The target is a polymerase nucleotidyl transferase domain-containing protein from Verrucomicrobiae, possibly a single domain of it.

Target sequence: MKIGFDNLAMARVCRAHGVAKLESFGSVLRADFRPDSDVDLLATLRPEAESRTGLLEWVGLREELADLFGRPVDLLSRPLVERSRNPFRKAAILNHTETLYAEG

Its binding site spans a largely hydrophobic helical patch (Leu55, Leu56, Trp58, Val59), neighboring Arg62, strands carrying Asp40, Asp74 and Leu76, and further helical surface around Leu80 and Arg89.

The starting design is an 80-residue minibinder that meets this site with two helices and their connecting loop: MRREEREEREEREEEIVERLELAIRRFVHGFRGPDGAPEAIEIIRAEVRRLAAVLSPRPLRRLRRIARRSIREIRRRARQ

A model of the two together, with the target as the first chain:
């Protein structure tokens, strides 16, 4: 079952961090999602934001998203997952996503 | 101008590494699932690569030590 979130607040956070697309995956998309489950998110940054985004900025984005959802967030980079050498992991994540935010 | 300026630069670089060490600790403490370990490790490695081009040798050696410890910790948590 999906959890609710404020679309305007989501858009503000994503724009401030240069996120082009934010997707959910994992347990939040399944029937076994629990009130205390982490939210699994997959982010694609705009190219110019990628070059500016170090580890400090990444942690900040994760924390802001966690505040938005009111629960812990696992935040993955879509390009890094796409480059994974583990085909089962790649398929498990990329083939079952739901778009939460997309610019434009 | 060379020695005094070099020492000031290295001091600023050490401060950058200290700030990054704190960020890495928060990043590792927020690590929640073993499934994310490869991506978490790559994020740390990418940051080290980015700074290796600009840091002086001593701050860079320190950053590499911090990264190695953090990667070991991520792997340890992923096995639990």
């Amino acid at each position: 079952m999906k959890i609710g979130f404020d679309n305007l607040a989501m858009a503000r956070v994503c724009r401030a961090h240069g996120v082009a697309k934010l997707e959910s995956f994992g347990s939040v998309l399944r029937a076994d999602f629990r009130p205390d489950s982490d939210v699994d998110l997959l982010a694609t940054l705009r190219p110019e934001a990628e070059s500016r985004t170090g580890l400090l900025e990444w942690v900040g984005l994760r924390e802001e998203l966690a505040d938005l959802f009111g629960r812990p967030v696992d935040l993955l980079s879509r390009p890094l997952v796409e480059r994974s050498r583990n085909p089962f992991r790649k398929a498990a994540i990329l083939n079952h996503t739901e778009t939460l935010y997309a610019e434009g | 101008m060379r020695r005094e300026e070099r020492e000031e630069r290295e001091e600023r670089e050490e401060e950058i590494v200290e700030r990054l060490e704190l960020a890495i600790r928060r990043f590792v403490h927020g690590f929640r699932g073993p499934d994310g370990a490869p991506e978490a490790i790559e994020i740390i490695r990418a940051e080290v690569r980015r700074l290796a081009a600009v840091l002086s040798p001593r701050p860079l050696r320190r950053l590499r030590r911090i990264a190695r410890r953090s990667i070991r910790e991520i792997r340890r948590r992923a096995r639990q």

Every structure and outcome here is a computer prediction, with nothing measured in a lab. Each step makes replacements in the binder and is compared with the current lead, initially this starting design.

## Step 1: Position 23

Would glycine in place of Ala23 make a better binder? Yes, a far better one is predicted, and it becomes the current lead. Alanine, in the first helix, rests against target Leu56. Glycine only grazes that patch, while binder Leu20 picks up Leu56. Removing the methyl group may let the helix settle more comfortably.

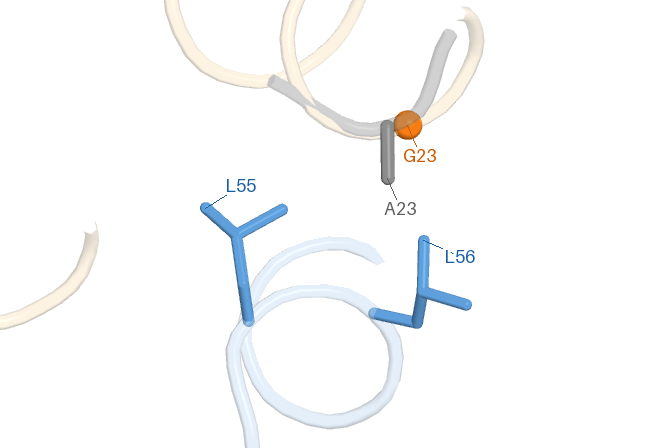
Glycine in place of Ala23 near target Leu55 and Leu56, with the old side chain gray, the new orange and target residues blue. In every panel, a dashed line is a polar contact in that particular model; the text counts only contacts that most of the models share.

## Step 2: Position 23

Is isoleucine in place of Gly23 good or bad for predicted binding? Very bad. No reliable bound arrangement emerges. Glycine lightly brushes target Leu55, Leu56 and Val59, and a branched side chain probably cannot fit there.

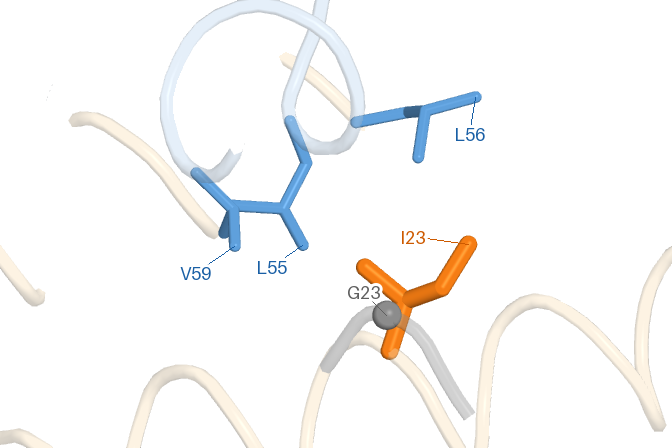
Isoleucine in place of Gly23, with target Leu55, Leu56 and Val59.

## Step 3: Position 36

What should we expect from asparagine in place of Gly36? Probably stronger binding, and this becomes the current lead. The loop glycine hardly reaches the target, whereas asparagine lies against target Leu76 and hydrogen bonds to Arg89. Its neutral amide seems suited to this partly charged surface.

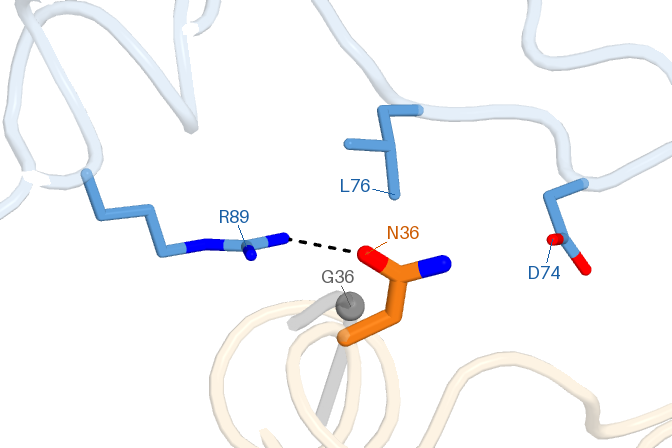
Asparagine in place of Gly36, with target Asp74, Leu76 and Arg89.

## Step 4: Positions 19 and 47

What do threonine in place of Arg19 and aspartate in place of Glu47 do to predicted affinity? They lower it sharply, leaving no convincing complex. Arg19 only skims target Leu56, but Glu47, in the second helix, contacts target Gly54 and hydrogen bonds to Leu55's backbone. Aspartate may be too short, though either replacement could be responsible.

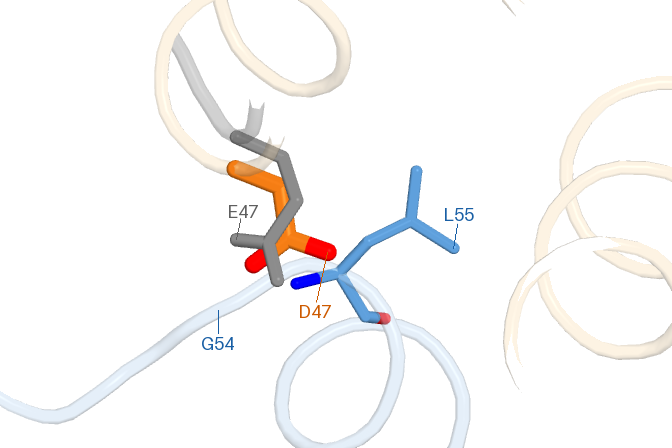
Aspartate in place of Glu47, with target Gly54 and Leu55.

## Step 5: Position 36

Does serine in place of Asn36 weaken or strengthen modelled binding? Neither, so asparagine stays. Serine gives up target Leu76 but hydrogen bonds to Asp74 as well as Arg89, and binder Gly30 gains a backbone bond to target Arg62. The trade appears even.

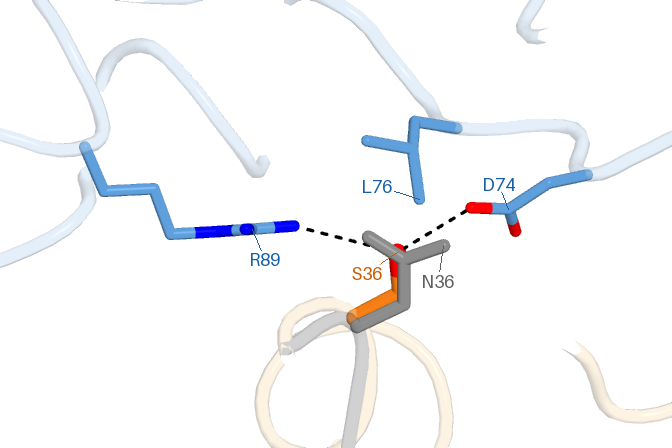
Serine in place of Asn36, with target Asp74, Leu76 and Arg89.

## Step 6: Positions 31 and 43

Would tyrosine in place of both Phe31 and Ile43 improve the binder? No, the prediction is much worse. Loop residue 31 goes from grazing target Arg62 to contacting Leu76, and residue 43 adds target Ser77 and Leu80 to Leu55 and Trp58. However, binder Leu20 loses target Leu56, and Glu47 loses its backbone bond. The added bulk may disturb both helices.

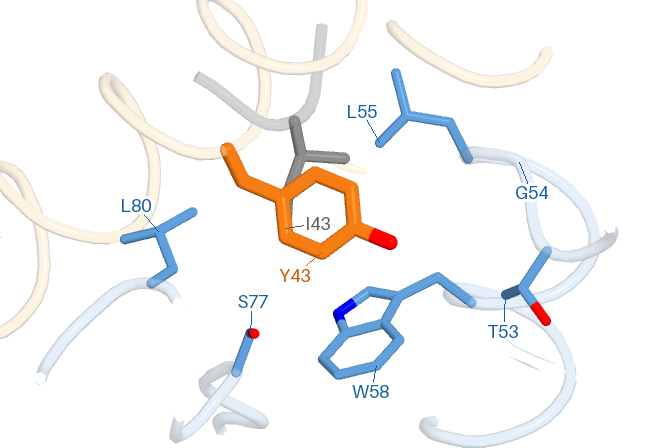
Tyrosine in place of Ile43, with target Leu55, Trp58, Ser77 and Leu80.

## Step 7: Positions 19 and 20

Are lysine in place of Arg19 and glutamate in place of Leu20 good or bad for predicted binding? Good, and both enter the current lead. Lysine lies along target Leu56 and forms a salt bridge with Glu57, improving on arginine's faint contact. Glu20 gives up leucine's hydrophobic contacts and sits near that same negative charge, which looks unfavorable.

Elsewhere, binder Leu22 reaches target Leu56 and Asn36 adds hydrogen bonds to target Asp40 and Asp74, although Arg26, Ile43 and Glu47 each lose an interaction.

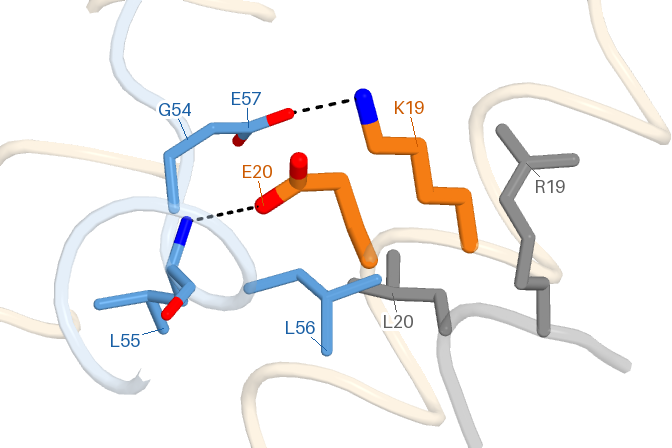
Lysine in place of Arg19 and glutamate in place of Leu20, with target Leu56 and Glu57.

## Step 8: Position 20

What should we expect from leucine in place of Glu20? Likely weaker binding. Leucine removes the like-charge pairing and regains target Leu56, but binder Lys19 loses its salt bridge, Leu22 leaves Leu56 and Phe27 leaves target Trp58. Glu20 therefore helps alongside Lys19, perhaps by favoring a different seating of the helix.

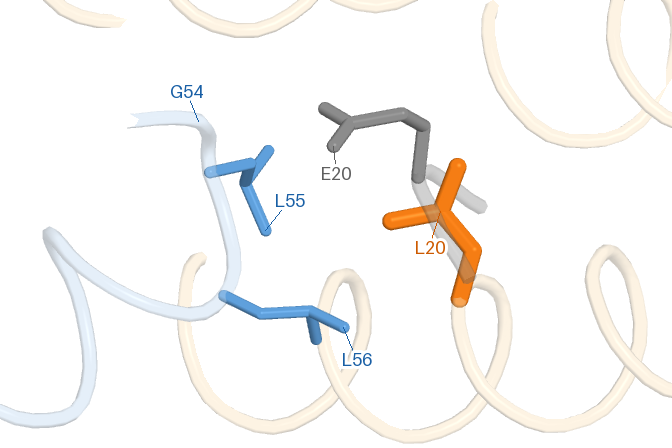
Leucine in place of Glu20, with target Gly54, Leu55 and Leu56.

## Step 9: Positions 27 and 30

What do valine in place of Phe27 and glutamine in place of Gly30 do to computed affinity? It drops steeply, with no dependable docking. Phe27 covers target Trp58 and Val59, while Gly30 lies lightly against Arg62 and Asp74. Losing the ring, crowding the helix end, or both could explain this.

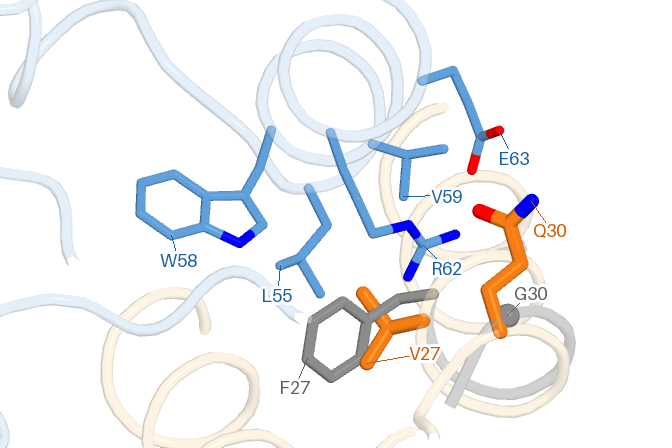
Valine in place of Phe27 and glutamine in place of Gly30, overlaid on the earlier pose beside target Trp58, Val59 and Arg62.

## Step 10: Positions 36 and 47

Do lysine in place of Asn36 and histidine in place of Glu47 weaken or strengthen predicted binding? They weaken it. Lysine forms salt bridges with target Asp40 and Asp74 but abandons Arg89 and Leu76. Histidine keeps glutamate's contacts and adds a bond to target Thr53's backbone. Lost backbone hydrogen bonds from binder Arg26, Phe27 and Gly33 may outweigh these gains.

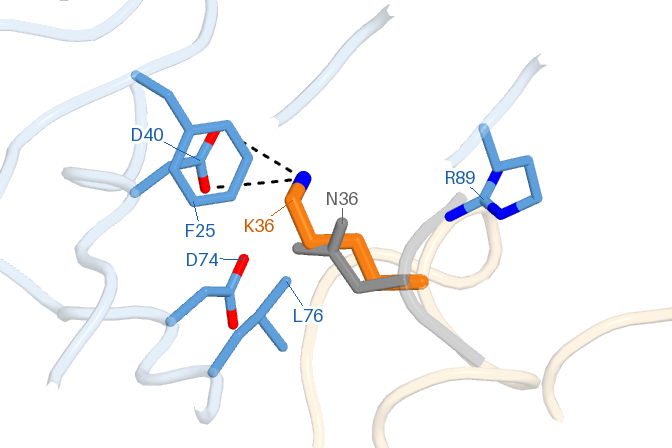
Lysine in place of Asn36, with target Phe25, Asp40, Asp74 and Arg89.

## Step 11: Position 33

Would lysine in place of Gly33 give a better binder? No, a roughly equivalent one is predicted, so glycine stays. The loop swaps a backbone hydrogen bond to target Asp74 for a salt bridge with Asp40, apparently of similar value.

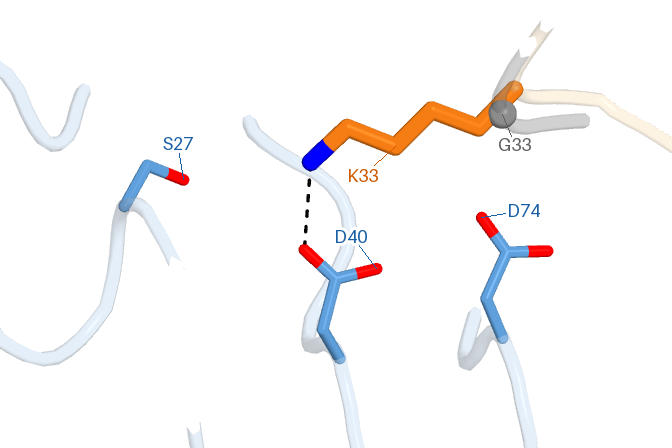
Lysine in place of Gly33, with target Asp40 and Asp74.

## Step 12: Positions 23 and 30

Are asparagine in place of Gly23 and alanine in place of Gly30 good or bad for modelled binding? Very bad, and the binder finds no trustworthy position. Both glycines skim the target. Crowding at 23 would fit the earlier results, but alanine's share is unknown.

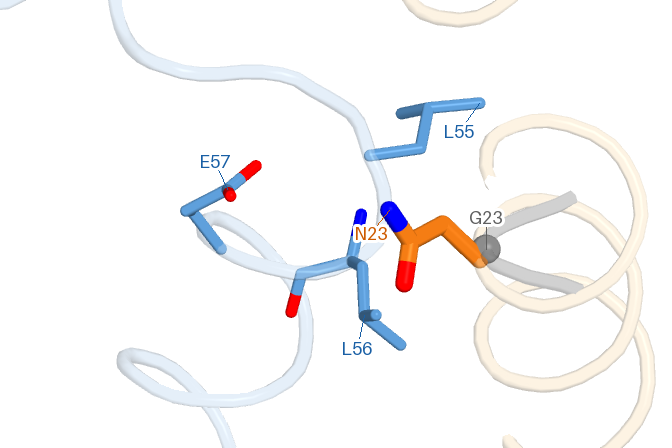
Asparagine in place of Gly23, overlaid on the earlier pose beside target Leu55, Leu56 and Glu57.

## Step 13: Position 23

What should we expect from aspartate in place of Gly23? Likely much weaker binding. Aspartate presses on target Leu56, and binder Lys19 loses both Leu56 and Glu57, despite new loop contacts elsewhere. Alanine, isoleucine and aspartate all trail glycine, suggesting that space matters more than polarity here.

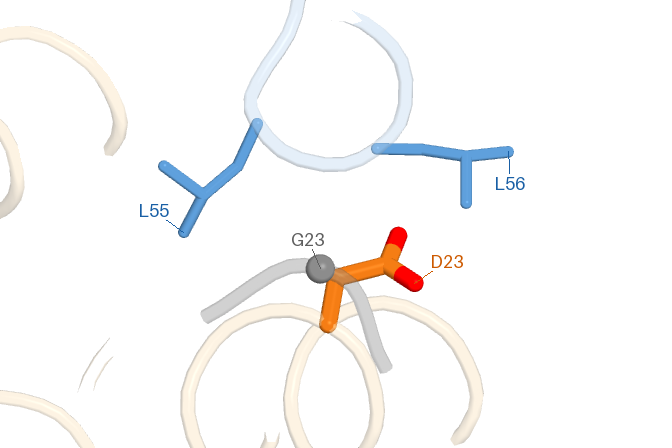
Aspartate in place of Gly23, with target Leu55 and Leu56.

## Step 14: Positions 27 and 47

What do glycine in place of Phe27 and glutamine in place of Glu47 do to predicted affinity? They lower it greatly. Glutamine stays by target Gly54 and Leu55, but glycine cannot cover Trp58 and Val59. The binder shifts, and its Lys19 loses the salt bridge. The missing ring is a plausible cause, though it is not tested alone.

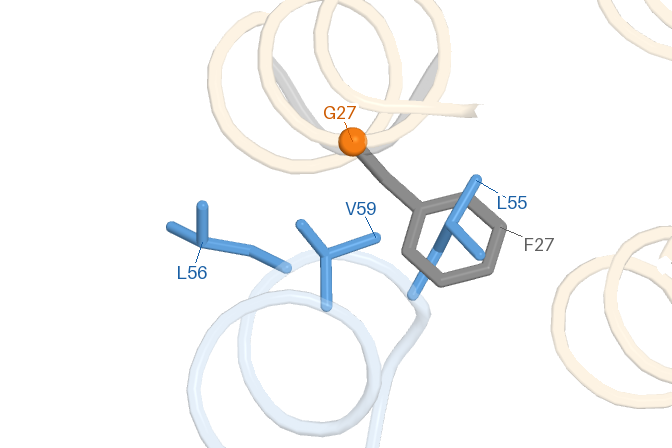
Glycine in place of Phe27, with the old binder overlaid on the new pose beside target Leu55, Leu56 and Val59.

## Step 15: Position 39

Does leucine in place of Glu39 weaken or strengthen computed binding? It weakens it greatly. This second-helix residue keeps target Leu76 and trades Ile93 for Val81, but loses its salt bridge to Arg89. Hydrophobic contact apparently cannot replace that charge pair.

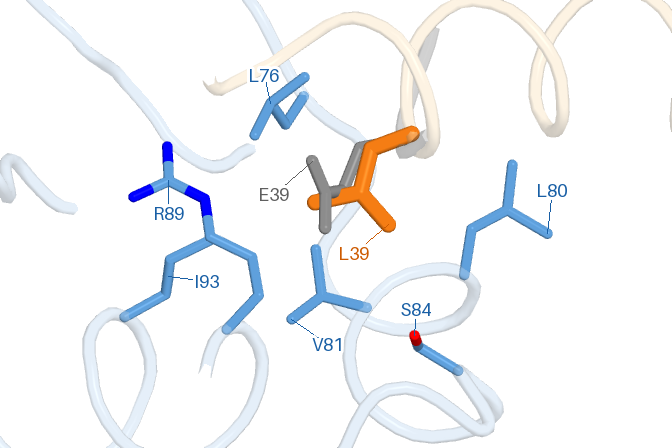
Leucine in place of Glu39, with target Leu76, Val81, Arg89 and Ile93.

## Step 16: Positions 47 and 49

Would glutamine in place of Glu47 and tyrosine in place of Arg49 make a better binder? No, a far worse one is predicted, with no credible complex. Glu47 sits against target Gly54 and Leu55, while Arg49 scarcely reaches Leu80. These contacts do not explain so large a loss.

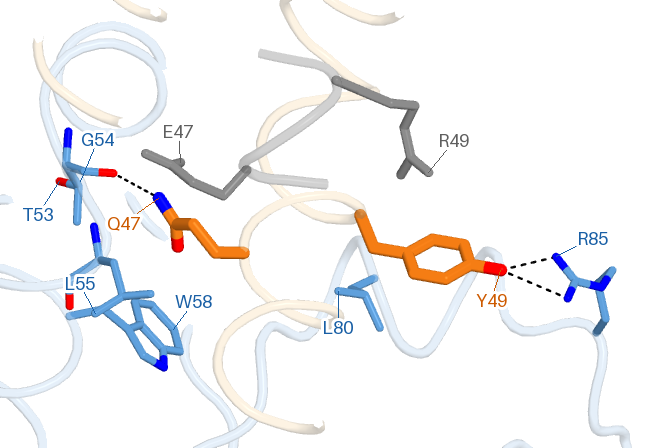
Glutamine in place of Glu47 and tyrosine in place of Arg49, with target Gly54, Leu55 and Leu80.

## Step 17: Positions 36 and 39

Are glutamate in place of Asn36 and isoleucine in place of Glu39 good or bad for predicted binding? Very bad. Asparagine's hydrogen bonds give way to a negative charge beside target Asp40 and Asp74, and isoleucine, like leucine, drops the Arg89 salt bridge. Both plausibly hurt.

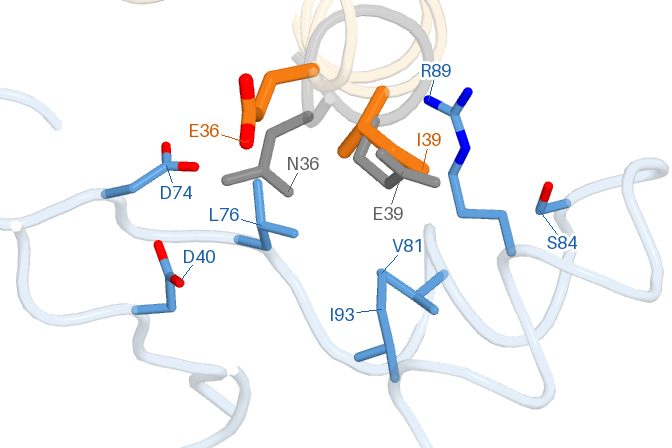
Glutamate in place of Asn36 and isoleucine in place of Glu39, with target Asp40, Asp74 and Arg89.

## Step 18: Positions 26 and 27

What should we expect from methionine in place of Arg26 and histidine in place of Phe27? Likely far weaker binding, with no reliable placement. Both original residues contact target Val59 and make backbone hydrogen bonds to Arg62. Histidine's smaller, polar ring may suit this patch poorly, but the replacements cannot be separated.

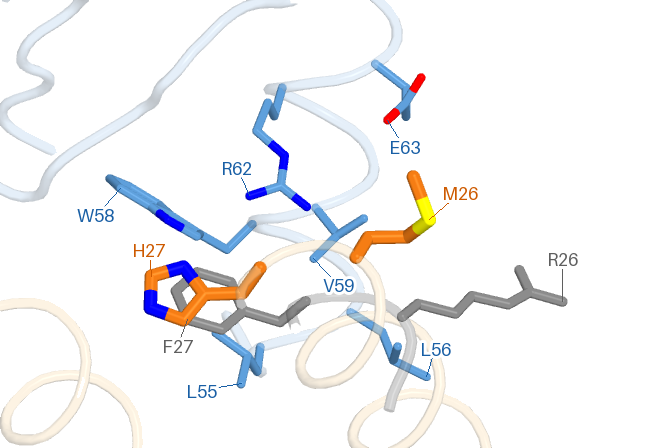
Methionine in place of Arg26 and histidine in place of Phe27, with target Trp58, Val59 and Arg62.

## Step 19: Position 26

What does asparagine in place of Arg26 do to modelled affinity? It falls sharply, and no convincing complex forms. Asparagine lacks arginine's reach across target Val59 and is a poorer helix former, which could unsettle the backbone contact with Arg62.

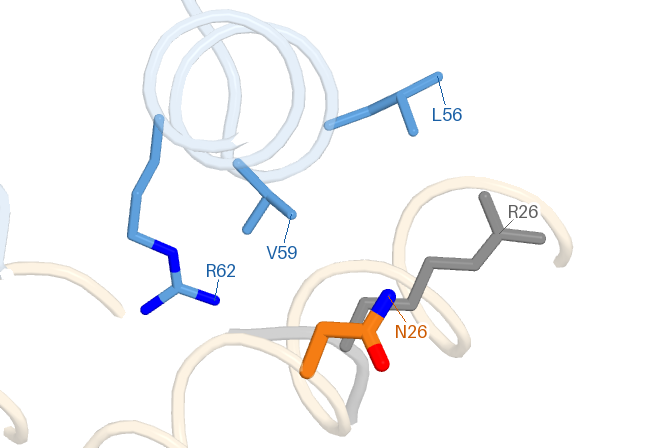
Asparagine in place of Arg26, with target Leu56, Val59 and Arg62.

## What this target wants

The best design comes from step 7 and carries Lys19, Glu20, Gly23 and Asn36. It is predicted to bind far better than the start, with a confidently modelled interface.

Final sequence: MRREEREEREEREEEIVEKEELGIRRFVHGFRGPDNAPEAIEIIRAEVRRLAAVLSPRPLRRLRRIARRSIREIRRRARQ

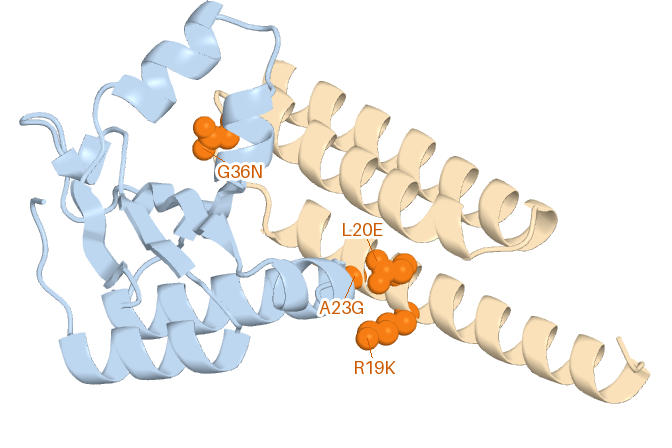
The final complex, with the target pale blue, the binder pale orange and side chains that differ from the start as orange spheres.

On the binder's first helix, the predictions favor glycine at 23, Lys19 paired with Glu20 near target Leu56 and Glu57, and Arg26 across target Val59. They also support keeping Phe27 over target Trp58 and Val59, although it only ever changes alongside another residue.

In the loop, they favor a small, neutral hydrogen bonder at 36, asparagine or serine, between the target's aspartates and Arg89. Position 33 accepts glycine or lysine. On the second helix, they favor Glu39 facing target Arg89, with Ile43 and Glu47 best retained on the weaker evidence of paired replacements.

They argue against any side chain at 23, asparagine at 26 and hydrophobic residues at 39, and more tentatively against charge at 36 or added bulk at 30 and 43. Extra local contacts seem to help little when they cost the binder its hold elsewhere.